Minibinder design against a TlpA family protein disulfide reductase

The target was a TlpA family protein disulfide reductase, a thioredoxin-like protein from an uncultured Paraglaciecola sp. The site consisted mostly of loops, with some helical surface alongside.

Target sequence: MGFKRLPIIFLFYCLVGHTAEISLQNFSLPDIRNNQQVTLSDYQGKVVYLDFWASWCSSCAKALPLYKNWARTFGDDFAVVSVNVDEVKAEGILMAQQLQLDFPIAYDKDLSVAKMYQASVLPVSFIINRRGQIVYRHLGFKDTDAEKLERLVRQLLAN

Starting minibinder, 64 residues: SEEFVERVERVFEEFVEEFGLEEMSEEGREQLREWLHENVTESDSDDEMFDKLFRRLLYLQRNQ

Computed backbone of the complex, before any changes:
Amino acid sequence: MGFKRLPIIFLFYCLVGHTAEISLQNFSLPDIRNNQQVTLSDYQGKVVYLDFWASWCSSCAKALPLYKNWARTFGDDFAVVSVNVDEVKAEGILMAQQLQLDFPIAYDKDLSVAKMYQASVLPVSFIINRRGQIVYRHLGFKDTDAEKLERLVRQLLAN
Amino acid sequence: SEEFVERVERVFEEFVEEFGLEEMSEEGREQLREWLHENVTESDSDDEMFDKLFRRLLYLQRNQ
């Protein structure tokens, strides 16, 4: 008899894991500029670059224009979604204006989403596949990172 | 109290594990530990202590 019984706990966790994974990773926050809700689960079916940033973060300032370029060039199946963690909302708005950012900027006023994603050192980014699974976590930003990240995004877009 | 100090130590160790602070120097981790003991009271929940530590990490990055 080669049929293995999966433990009841394992089967239960698999079903709860799918539901809990979506619940634990999903968020809905107002956009810092226009107060429209930015809801991560609305991007299901797309490859998502999720980035956490603050206006005082110089590495973030260098990386954000690159993400804007990706949003323009990778096509309709790719999205940039960002989460701003500035204590003073106006500082995040000012930086978004200075960099002419045009992708969504969820404002995480109480840091609940940043804590959920363990974004305690900035920048931190996540690449999410079309099925809503995090497949890559990127800490910090160096100029040499762009090629690697772009290659992974293109690979995910191709399936 | 001794029980409170032990609770603060447990919360600190759980935070270090969860947030993977291995890149922080031993001196930096000790300074953060001491800061937590100085900035919490018995009325703080474990989650409130976590929140204080999380905000402290962002503060330290802002001011480095």

At the start, binder helix 3 lay against target residues W56, E91, D110, L111, A114, K115 and A119 to L122, while binder helix 1 reached target Q118. All structures and changes in binding described here were computed, not measured. Each design was built on and compared with the reference, the highest-ranking sequence up to that point. Mutations always refer to the binder.

Design 1. L58I changed a helix 3 leucine that rested against target W56, S120 and L122. Predicted affinity decreased. The isoleucine kept W56 and S120 but lost L122, and the binder shifted. Branching closer to the backbone probably suited this spot less well.

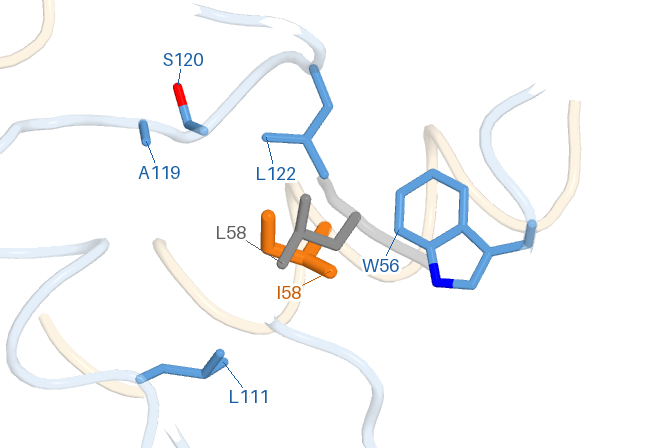
L58I near target W56, S120 and L122, with the old side chain in gray, the new one in orange and target residues in blue. In every panel, a dashed line is a polar contact in that particular model; the description keeps to bonds found in a majority of the models.

Design 2. F54E and R62Y were combined on helix 3. F54 had lain against target L111, A114, K115, A119 and S120, while R62 had touched target W56 and formed a salt bridge with E91. The pair was predicted to be severely deleterious, and the binder could not be placed reliably. Putting a charge on a largely nonpolar patch and removing a salt bridge were both plausible causes.

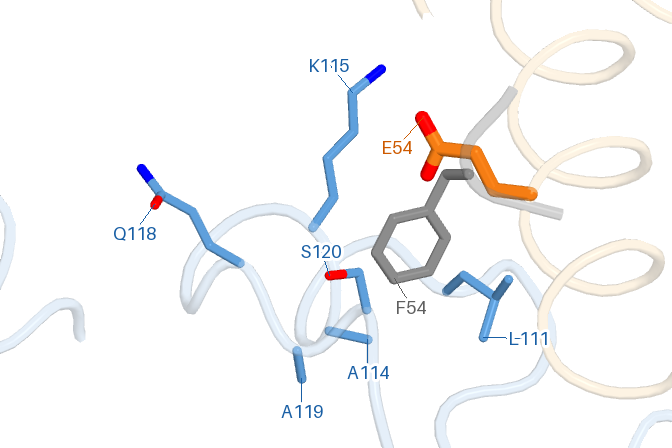
F54E beside target L111, A114, K115, A119 and S120.

Design 3. R55V and Q61Y replaced two polar residues of helix 3. R55 had touched target L111 and hydrogen-bonded to the D110 backbone; Q61 had touched target W56, V121 and L122 and bonded to the L122 backbone. This design ranked far lower, with no dependable binding arrangement. Lost backbone hydrogen bonds may have mattered, but neither mutation could be singled out.

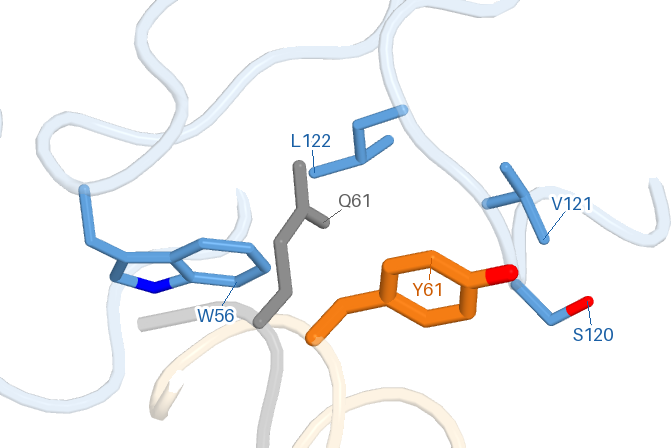
Q61Y with target W56, S120, V121 and L122.

Design 4. D51T altered the helix 3 aspartate that formed a salt bridge with target K115, and L58Y enlarged the leucine against target W56, S120 and L122. The modelled interaction got stronger, and both mutations entered the reference. T51 hydrogen-bonded to K115, which gained a salt bridge with binder D47. Y58 kept the leucine's partners, added target V85, L111 and A119, and bonded to the A119 backbone. Binder R55 moved its hydrogen bond to the target K109 backbone. The tyrosine's wider reach was a likely contributor, although this design alone could not apportion credit.

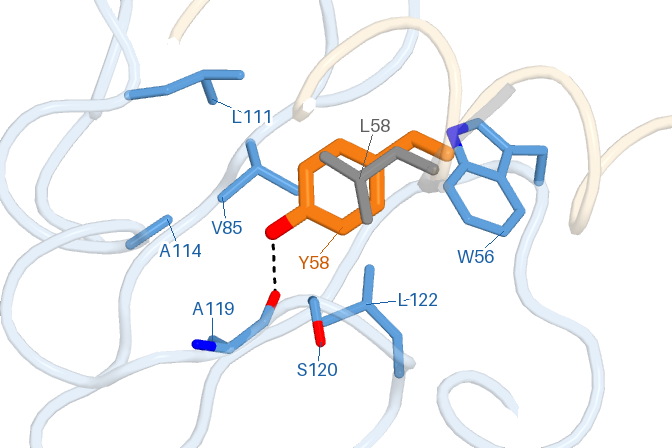
L58Y among target W56, V85, L111, A119, S120 and L122.

Design 5. Y58N and R62Q substituted amides for the broadly contacting tyrosine and the arginine paired with target E91. Together they were predicted to be harmful. The binder adopted a different orientation, in which N58 touched target W56 and bonded to the S120 and L122 backbones, while Q62 only grazed target W56 and C57. The new hydrogen bonds apparently did not make up for the lost ring and salt bridge.

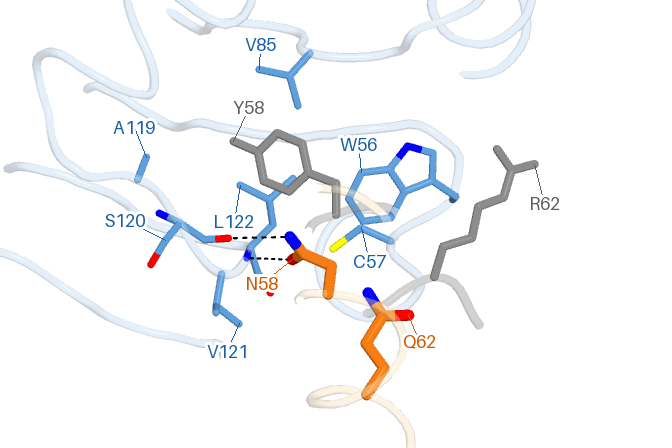
Y58N and R62Q with target W56, C57, S120 and L122.

Design 6. R55M and Q61I put hydrophobic side chains in place of the residues bonded to the backbones of target K109 and L122, respectively. Predicted affinity decreased sharply, and the binder's position became uncertain. As in design 3, removing both polar side chains may have left helix 3 poorly anchored.

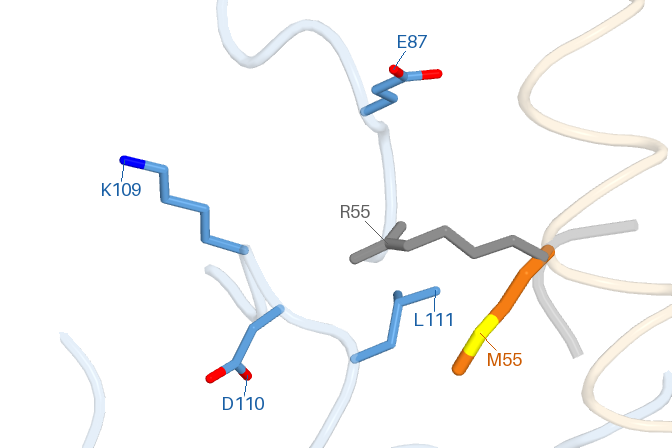
R55M near target E87, K109, D110 and L111.

Design 7. F54W enlarged the ring lying between target L111 and S120, and L57N replaced a helix 3 leucine that only brushed S120. The modelled interaction got much weaker. Yet W54 kept the phenylalanine's partners and added target Q118, N57 bonded to the S120 backbone, and binder R55 to the V85 backbone. These contacts did not explain the drop.

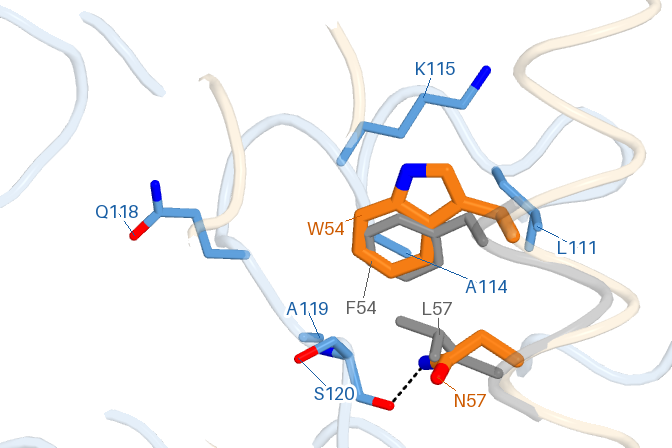
F54W against target L111, A114, K115, Q118, A119 and S120.

Design 8. R55Y alone replaced the arginine that touched target L111 and bonded to the K109 backbone. It ranked lower. Y55 preserved both interactions and also touched target E87, but binder R62 lost its salt bridge with E91. That loss, or the removal of a positive charge near acidic E87 and D110, may have been responsible.

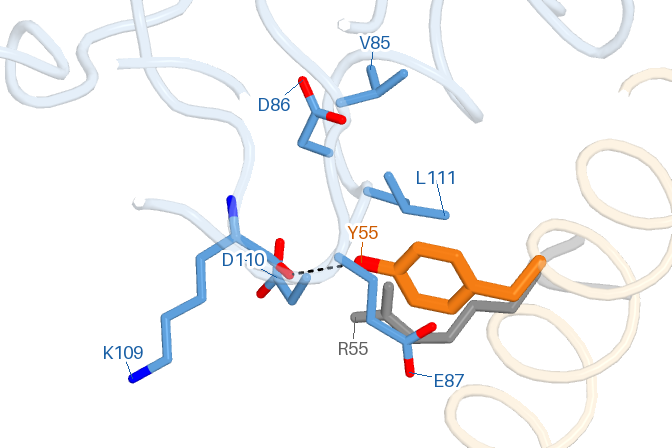
Position 55 in R55Y, with target E87, K109, D110 and L111.

Design 9. F19Y added a hydroxyl to the helix 1 ring that lay against target K115 and Q118. The mutation was predicted to be neutral. Y19 stayed against Q118 and hydrogen-bonded to the K115 backbone, a bond that perhaps only offset the lost packing.

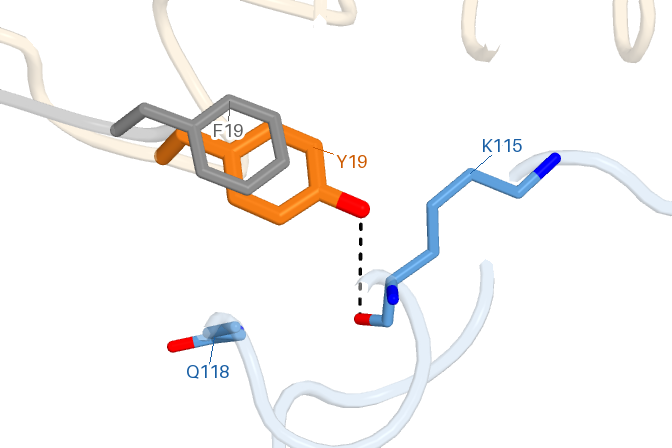
F19Y next to target K115 and Q118.

Design 10. E23W changed a binder loop residue with no consistent target contact, and R62Y replaced the arginine that touched target W56 and paired with E91. The combination was predicted to be deleterious. W23 reached target V121 and Y62 remained against W56, but the salt bridge was gone. Its loss was a likely cause, though W23 could not be ruled out.

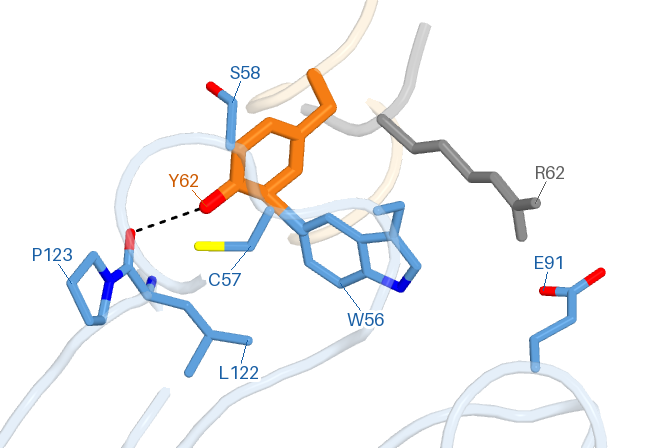
R62Y with target W56, E91 and L122.

Design 11. F19L put a smaller, aliphatic side chain in place of the ring against target K115 and Q118. Predicted affinity was essentially unchanged. L19 touched only Q118, which gained contact with binder F54 but lost its hydrogen bond to the binder E18 backbone. The ring at position 19 seemed dispensable.

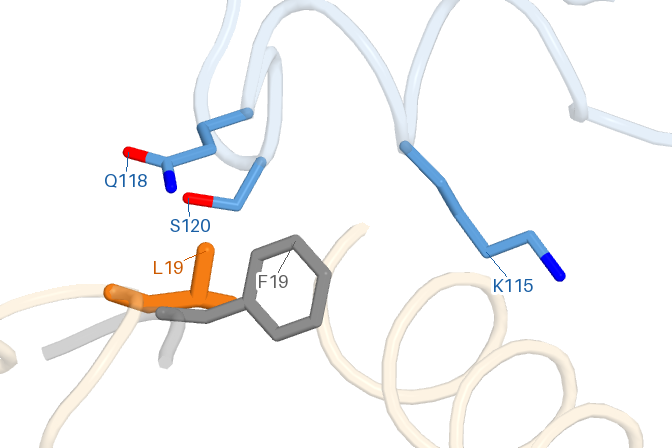
F19L near target K115, Q118 and S120.

Design 12. F19K gave the same position, beside target K115 and Q118, a positive charge. This was predicted to be harmless but no more. K19 made only slight contact with target S120, while the binder D47 backbone bonded to K115 and binder F54 exchanged target L111 for Q118. Such tolerance again suggested that F19 contributed little.

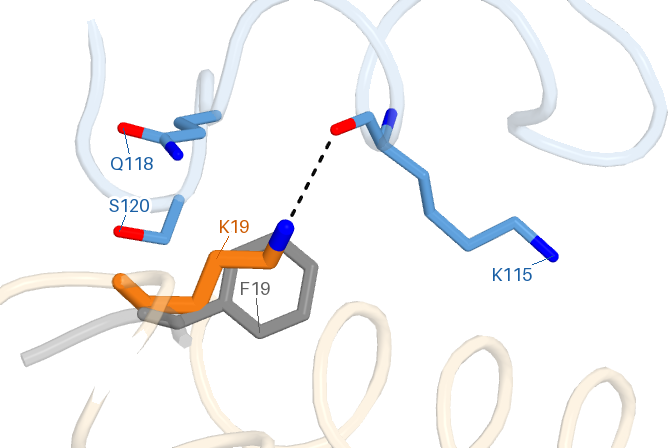
F19K alongside target K115, Q118 and S120.

Design 13. F54L shrank the ring between target L111 and S120, and Q61R replaced the glutamine that touched target W56 and bonded to the L122 backbone. The design ranked about level with the reference. L54 retained the phenylalanine's partners except A119, and R61 kept W56 without the hydrogen bond. New bonds from the binder F19 and D47 backbones, to target S120 and K115 respectively, may have compensated.

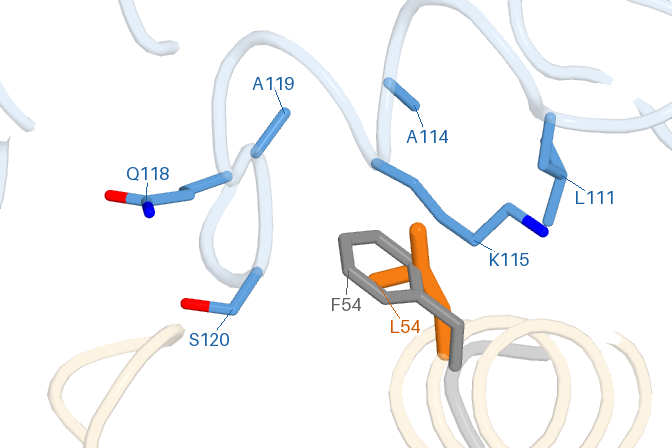
F54L with target L111, A114, K115, A119 and S120.

Design 14. Y58L restored the starting leucine while keeping T51, removing the ring that spanned target W56, V85, L111, A119, S120 and L122. The modelled interaction got weaker. L58 lacked the W56 and A119 contacts, including the backbone hydrogen bond. This isolated the tyrosine's benefit, which probably came from its size and hydrogen bonding together.

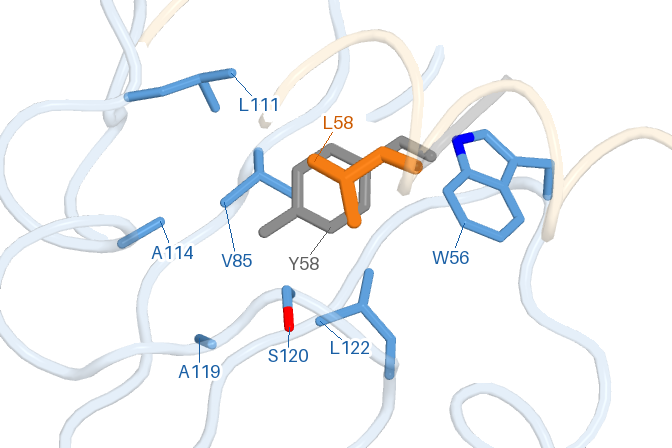
Y58L among target W56, V85, L111, A119, S120 and L122.

Design 15. F19E placed an acid where the ring had met target K115 and Q118. Predicted affinity increased, and this design became the reference. E19 touched target Q118 and S120 and hydrogen-bonded to both the backbone and side chain of S120. A carboxylate accepts hydrogen bonds well from amide NH and hydroxyl groups, which may explain why it helped where tyrosine, leucine and lysine had not. Binder E18 lost its backbone bond to Q118, and F54 lost target L111.

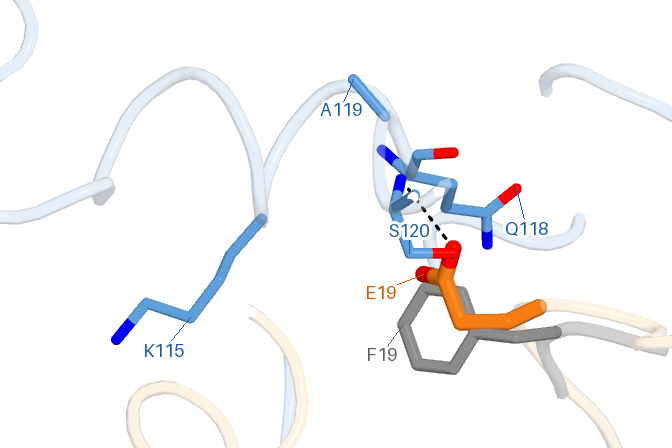
F19E beside target K115, Q118, A119 and S120.

Design 16. E18M changed a helix 1 residue that just grazed target Q118, and D46I a helix 3 residue with no lasting target contact. The pair was predicted to be neutral. M18 only skimmed target P7 and Q118, and I46 still had no steady partner, so both were probably too peripheral to matter.

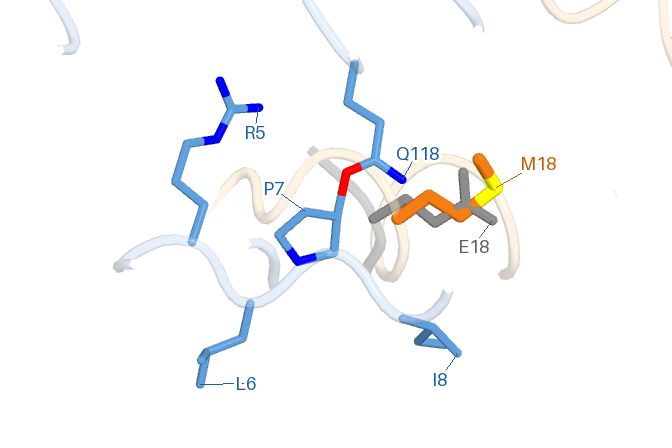
E18M near target P7 and Q118.

Design 15, carrying F19E, D51T and L58Y, was the best overall. It ranked far higher than the starting minibinder, and its interface was predicted with confidence.

Final sequence: SEEFVERVERVFEEFVEEEGLEEMSEEGREQLREWLHENVTESDSDDEMFTKLFRRLYYLQRNQ

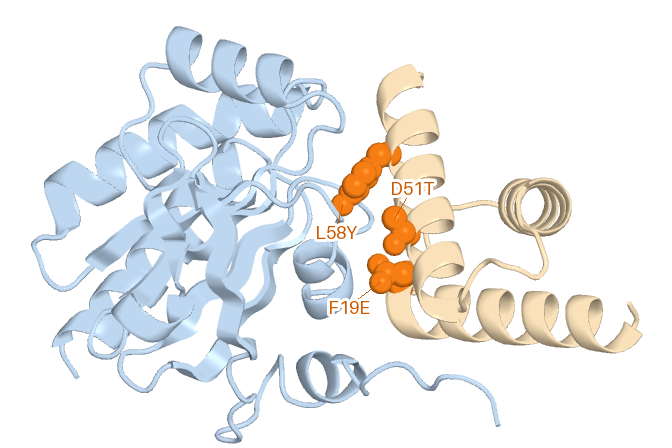
The final complex, with the target in pale blue, the binder in pale orange and the side chains that differ from the start as orange spheres.

The predictions favored an interface carried by binder helix 3. Position 58 did best as tyrosine, covering the hydrophobic patch of target W56, V85, L111 and L122 and bonding to the A119 backbone. Position 54 suited a medium-sized hydrophobic residue against target A114, K115 and S120: phenylalanine or, in one paired design, leucine. Around this core, the favored binder residues were polar: R55 at the target K109 backbone, Q61 at the L122 backbone, R62 paired with E91, and D47 and T51 at K115, although T51's own benefit was not established. On helix 1, glutamate was preferred at position 19, facing target S120.

The predictions argued against smaller side chains at 58 and against replacing R55. Designs that removed R62, put glutamate or tryptophan at 54, or changed 55 and 61 together also ranked lower, though each carried a pair of mutations. Added hydrophobic residues at the periphery brought no predicted gain.